The target was Transcription factor zinc-finger domain-containing protein.

Target sequence: MTPTPDFLDGNAAAGDLESLFGTDMTMASGQCHGCGKQMMLAETHAYLAGPGTVLRCPGCDGVLLRMVRSPHDMWLDASGLDHLRLPAPA

Starting minibinder sequence: LTILSIHIRGNRFRIRYREPGGEIRTVEMSAREAKRFLRRAANDPDPRIRRLARRALREFPGEDDESEEETLRLVAVIIRILAILAARRARQQ

The two are predicted to dock like this:
């Protein structure tokens, strides 16, 4: 039995990601650098309680993406992803 | 193209990314410089780049932007164009 989860599904971060990427992110997908798992945003584990937004891999619990926003800047680290595919509406 | 990091401060941004061939590149621009880049991209031989650039320029018609939201949206467009350019460079090798 795992501890009480303190995460939401990755769609909880979709608003922050849409603000950054300028498109609806609910159909976004990516591949974990640590274990190679391909996944949709909704399959990731989102942690919003800390100093920013963290997405973790559901397979290996590795950090996929971190985004921190402050009053005067915003920072994103996506080095945990081998790629991030943005939806491209026709 | 693999995004490594994005840092936005005020109306300036820095994007670090890896191309398909493994090369890491850094792009640093202000919002004004990004609009200048888009104006050049609006005449790119690739129709996907032209469409992205022209749509962005219609959405952000002013030369000066002070909005953080406008800068964020410019970053999104720049990233998409960089991805197409990186893929084109990889095919030429």

Every structure and effect here was computed, and none has been checked by experiment.

## Mutant 1: E68->F

We began with E68->F in the binder's third helix. The starting design could not be placed reliably on the target, so the glutamate had no contacts to describe. The result was a large predicted gain, and this mutant became the current lead. F68 rested against target P71, H72 and D73. An aromatic ring probably suited this loop and strand end better than a negative charge beside D73.

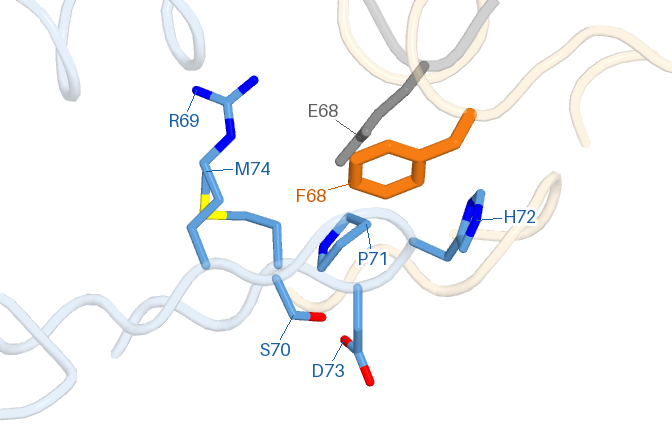
E68->F near target P71, H72 and D73, with the old side chain gray, the new one orange and target residues blue. Only one of the repeated predictions is pictured each time, with dashes for its possible hydrogen bonds; some don't hold up in repeat predictions, and the text doesn't count them.

## Mutant 2: E69->W

Next door, E69->W replaced a glutamate that formed a salt bridge with target R69. The predicted effect was negative, so E69 stayed. The tryptophan found no lasting partner, although binder L72 now reached target S19. The likely cost was trading a charge pair for a bulky ring with nothing to lie against.

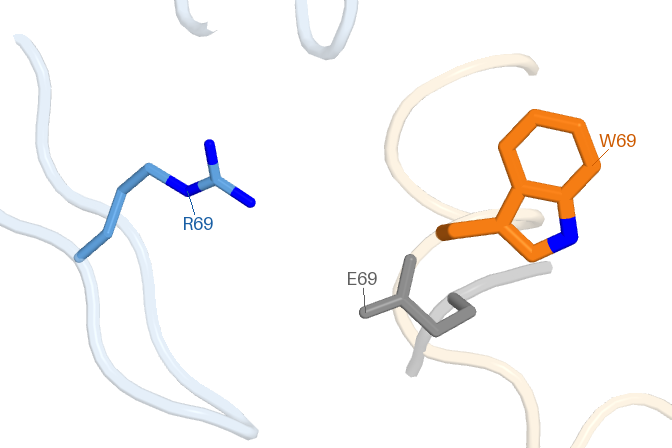
E69->W beside target R69.

## Mutant 3: A76->I

Further along that helix, A76->I enlarged an alanine that touched target F21. This mutant was expected to be a weaker binder and was dropped. Isoleucine reached both target L20 and F21, but binder I79 lost F21, and binder I6 shifted from target L20 to M74. The branched side chain may have crowded its neighbours.

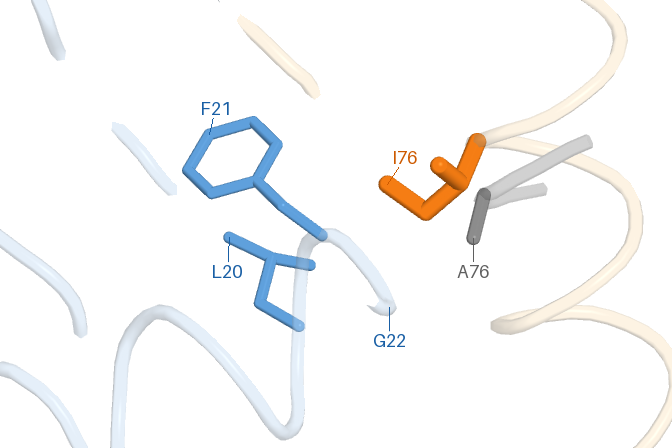
A76->I with target L20, F21 and G22.

## Mutant 4: R80->W

One turn on, R80->W changed an arginine lying against target P89. It was predicted to be harmless but no help, and R80 remained. Tryptophan kept P89 and added target L86, which suggested that extra hydrophobic contact here counted for little.

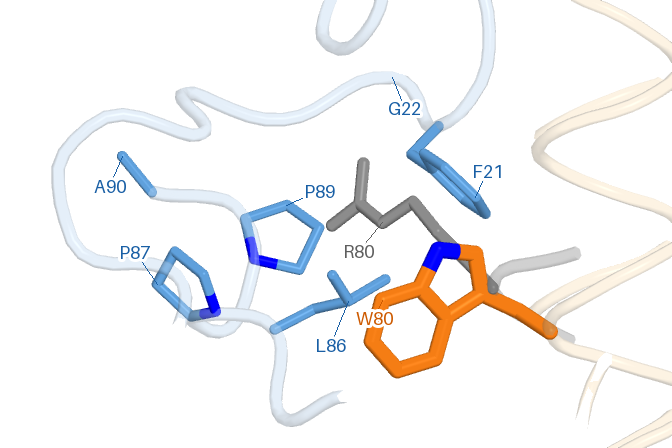
R80->W near target L86 and P89.

## Mutant 5: F68->L

With F68->L, we removed the binder's ring from target P71, H72 and D73. A predicted loss followed, and the current lead kept F68. Leucine touched only D73. Elsewhere, binder T2 lost its contact with target D82, including a hydrogen bond to its backbone, and binder H7 lost its hydrogen bond to target D73. Apparently the ring's breadth mattered as well as its hydrophobicity.

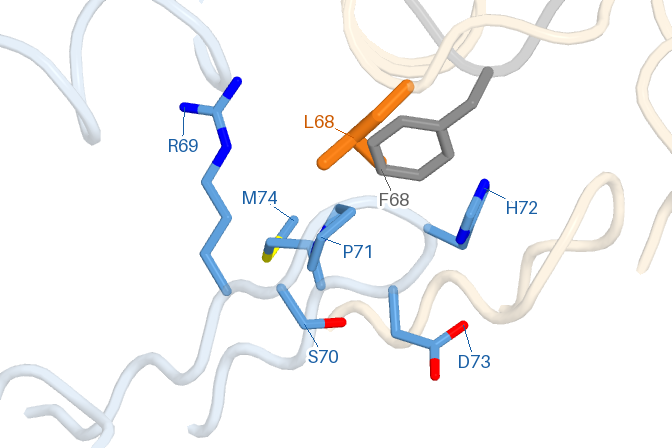
F68->L beside target P71, H72 and D73.

## Mutant 6: A76->Y

A76->Y put a tyrosine where the binder's alanine met target F21. It was predicted to be harmful and was set aside. Tyrosine touched target F21 and G22, while binder E69 lost its salt bridge to target R69 and binder T2 its packing against target D82. As with isoleucine, bulk may have disturbed the seating of the helix.

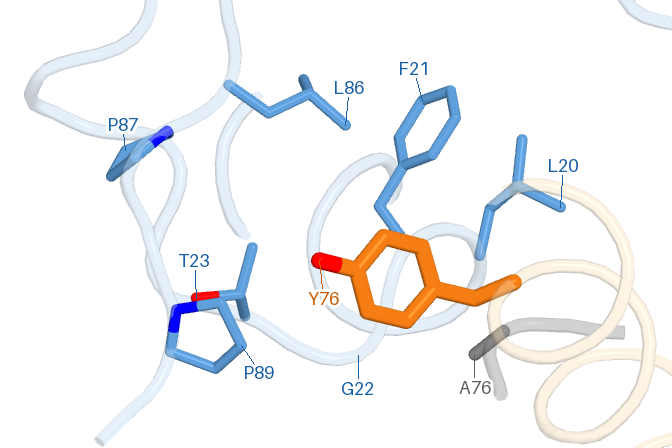
A76->Y with target L20, F21 and G22.

## Mutant 7: H7->F

On the binder's first strand, H7->F replaced a histidine that hydrogen-bonded to target D73 and leaned on target W75. The predicted effect was neutral, so H7 stayed. Phenylalanine kept W75 without the hydrogen bond, and binder T2 again lost its packing against target D82. Either ring seemed adequate here.

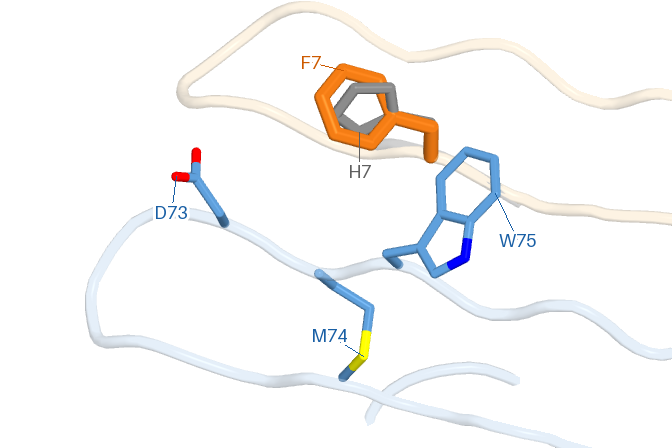
H7->F near target D73, M74 and W75.

## Mutant 8: R55->K

R55->K altered a residue in the binder's second helix that had no regular partner on the target. There was neither a predicted gain nor a loss, and the mutation was not kept. Lysine found no partner either, as one might expect so far from the target, though binder T2 stopped packing against target D82.

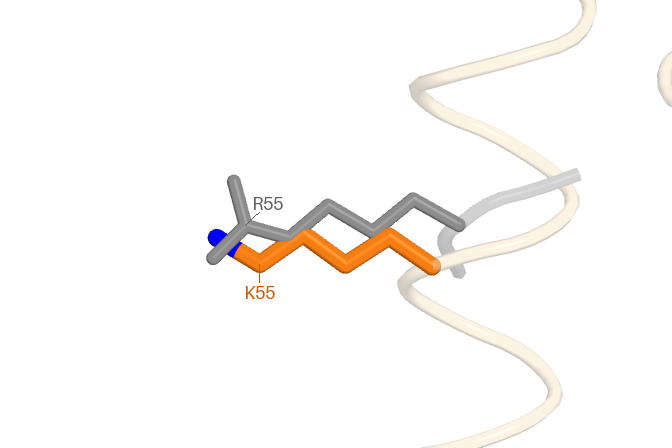
R55->K, with no target residue close enough to draw.

## Mutant 9: T71->V and A76->P

Here we had two mutations in the binder's third helix, T71->V and A76->P. The threonine made no consistent target contact, while the alanine touched target F21. Together they were predicted to be harmless, with no advantage over the current lead, which stood. V71 stayed off the target, and P76 met target L20, F21 and G22. The contacts did not explain why this wider coverage brought nothing.

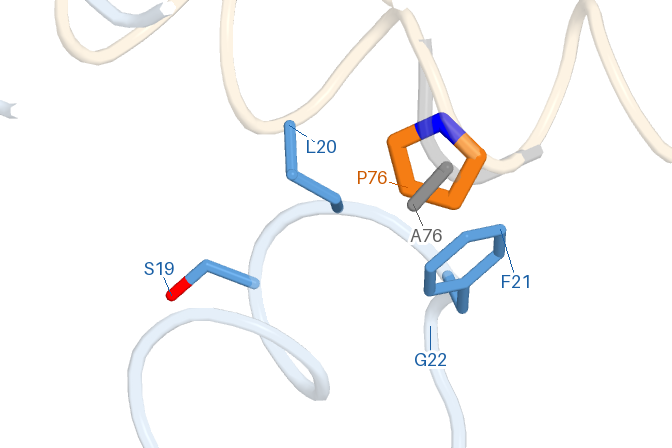
A76->P with target S19, L20, F21 and G22.

## Mutant 10: A76->P

A76->P then came alone, again replacing the alanine against target F21. It was predicted to be helpful and entered the current lead. Proline touched target L20, F21 and G22, binder L72 gained target S19, and binder T2 packed less against target D82. The compact ring plausibly fitted where isoleucine and tyrosine were too large, though proline can also bend a helix. By comparison, T71->V seemed to have cancelled this benefit in the previous mutant.

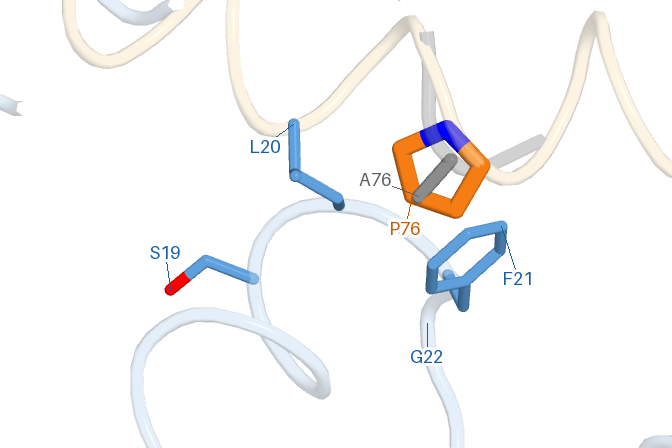
A76->P beside target L20, F21 and G22.

## Mutant 11: I6->S and H7->K

Back on the first strand, I6->S came with H7->K. Binder I6 had packed against target L20 and F21 and paired its backbone with target L76, while binder H7 engaged target D73 and W75. The predicted effect was strongly negative, and both were discarded. The binder no longer had a dependable placement. Losing a hydrophobic anchor and a ring together probably undermined the strand, but we could not apportion the blame.

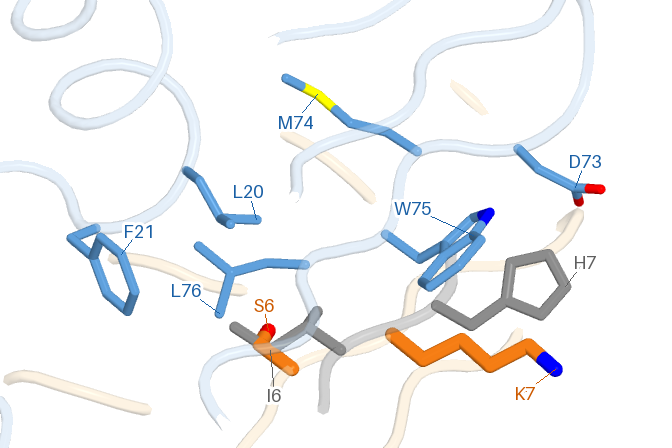
I6->S and H7->K near target L20, F21, D73, W75 and L76.

## Mutant 12: V75->A

V75->A trimmed a third-helix valine that only grazed target L20. The mutant was expected to be a weaker binder, so valine stayed. Alanine fell out of contact, binder L72 lost target S19, and binder I79 lost target F21. The valine may therefore have supported the packing around it.

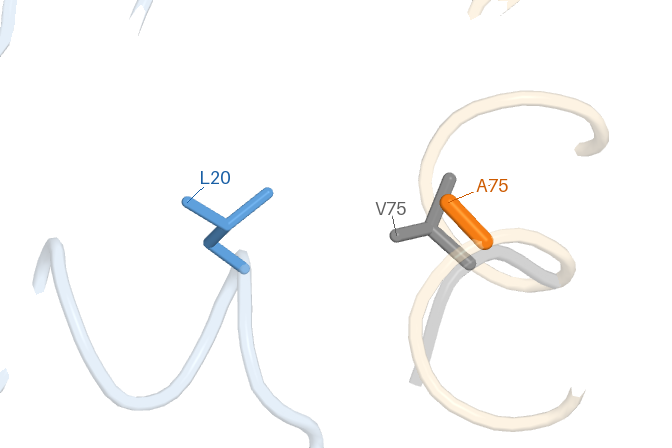
V75->A near target L20.

## Mutant 13: I6->L and R9->E

This mutant combined I6->L and R9->E on the first strand. The isoleucine touched target L20 and F21, and the arginine formed a salt bridge with target D73. The pair gave a predicted loss and was not retained. L6 kept the backbone bond to target L76 and packed against L20 and L76, but not F21. E9 still touched D73, now with like charges side by side. Repulsion was a plausible cause, although the altered packing could also have contributed.

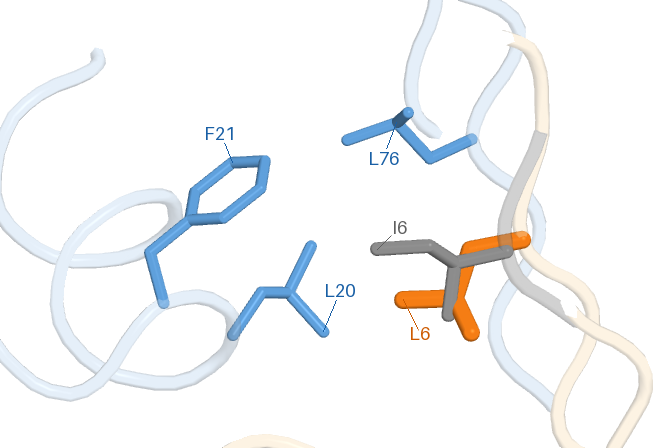
I6->L with target L20, F21 and L76.

## Mutant 14: I8->L

I8->L changed a binder residue that held target M74 through both packing and a backbone hydrogen bond. Predicted binding was essentially unchanged, and I8 remained. Leucine preserved both interactions, probably explaining the tolerance. Elsewhere, binder T2 and I3 gained target H83 and F21 respectively, while binder L72 left target S19.

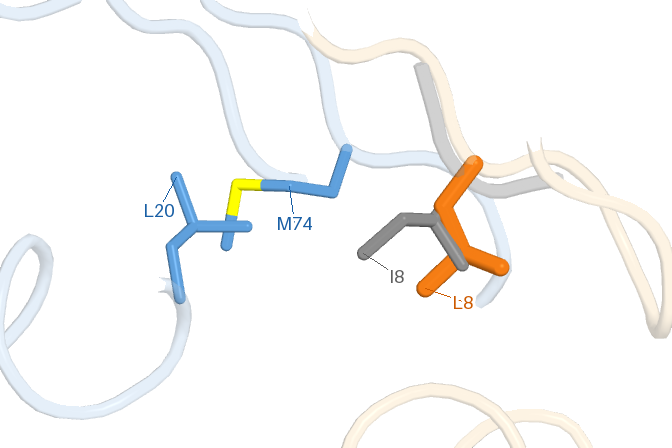
I8->L beside target L20 and M74.

## Mutant 15: T2->N and I79->R

Next, T2->N on the first strand accompanied I79->R on the third helix. The threonine had brushed target L81, D82 and H83, and the isoleucine lay against target F21. The predicted effect was positive, and both joined the current lead. N2 hydrogen-bonded to the backbone of D82, while R79 both packed against F21 and bonded to its backbone. Binder I6 moved from target F21 to L76, and binder E69 lost its salt bridge with target R69. The hydrogen bonds may have outweighed those losses, but neither mutation was tested alone.

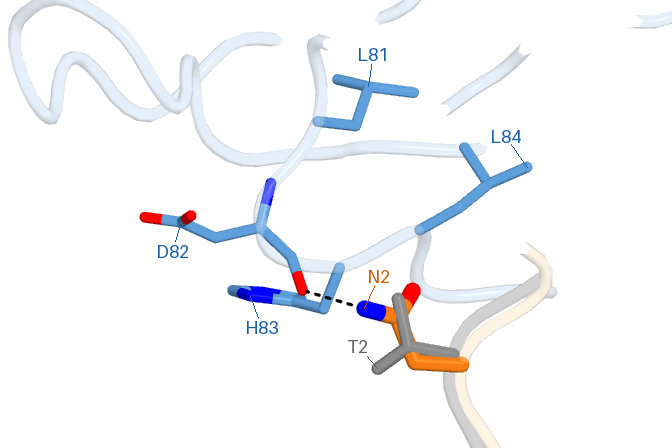
T2->N near target L81, D82, H83 and L84.

## Mutant 16: F68->L

We saw F68->L again in this new background, where the ring still covered target P71, H72 and D73. It was predicted to be harmful, and F68 stayed. Leucine reached only H72. Binder N2 gained target H83, and binder L72 swapped target S19 for M74. Once more, leucine seemed too small to span the patch.

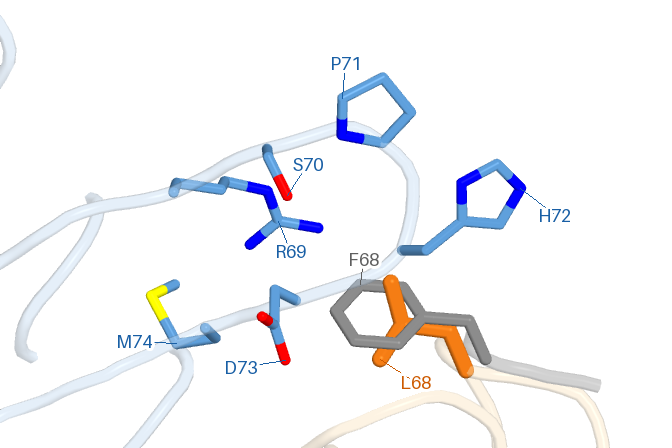
F68->L with target P71, H72 and D73.

## Mutant 17: S5->T and N11->D

S5->T changed a first-strand serine in light contact with target L76, and N11->D a binder loop residue with no persistent target contact. Their predicted effect was negligible, leaving the current lead in place. T5 met target D77, D11 remained unengaged, and binder L72 lost target S19. These modest substitutions apparently left the strand pairing undisturbed.

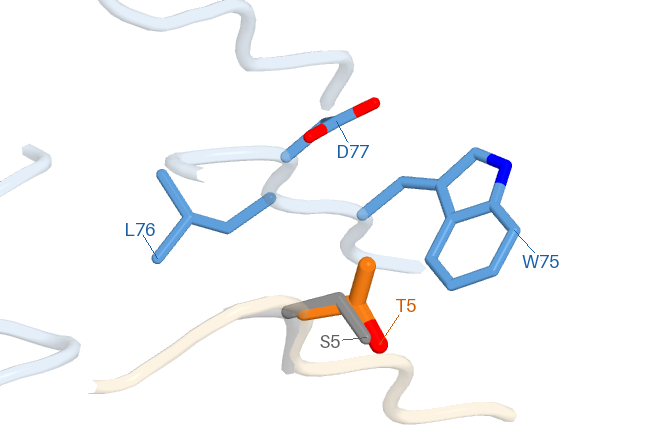
S5->T beside target W75, L76 and D77.

## Mutant 18: I8->K and G10->H

I8->K and G10->H replaced binder residues whose backbones hydrogen-bonded to those of target M74 and H72, respectively. The predicted loss was large, and neither was kept. No trustworthy arrangement of the complex emerged. Lysine may have brought charge into a hydrophobic spot, or histidine may have strained a loop that needed glycine; this pair could not distinguish the two.

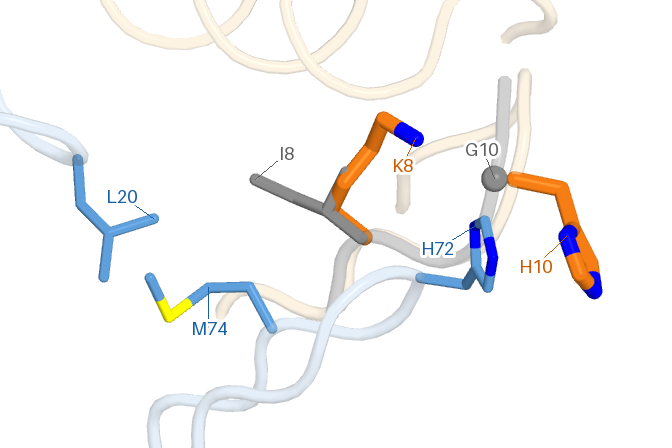
I8->K and G10->H near target L20, H72 and M74.

## What the predictions favored

The best design overall was mutant 15, carrying T2->N, E68->F, A76->P and I79->R. It had a confidently modelled interface and was expected to be a much stronger binder than the start.

Final sequence: LNILSIHIRGNRFRIRYREPGGEIRTVEMSAREAKRFLRRAANDPDPRIRRLARRALREFPGEDDESFEETLRLVPVIRRILAILAARRARQQ

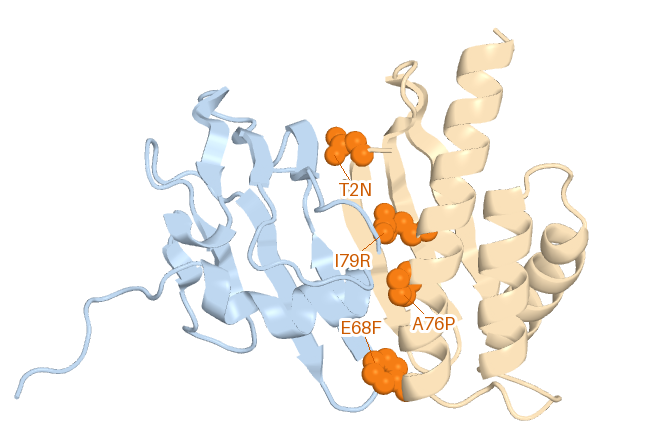
The whole final complex, with the target pale blue, the binder pale orange and side chains that differ from the start as orange spheres.

So what did this target want? First, the predictions favored a strand paired with its own, with binder L4, I6, I8 and the following G10 bonding backbone to backbone with target A78, L76, M74 and H72. That strand did best with hydrophobic residues at 6 and 8, a ring at 7 against target W75, arginine at 9 facing target D73, and glycine at 10, though much of this evidence came from paired mutations.

Second, they favored a closely fitted helix, with an aromatic ring at binder position 68 across target P71 to D73, valine at 75, and a compact proline at 76 against target L20 to G22. Binder N2 and R79, both hydrogen-bonding to the target backbone, were favored as a pair.

They argued against glutamate or leucine at binder position 68, tryptophan at 69, alanine at 75 and bulk at 76, and against combinations that put polar residues at 6 or 8 or an acid at 9.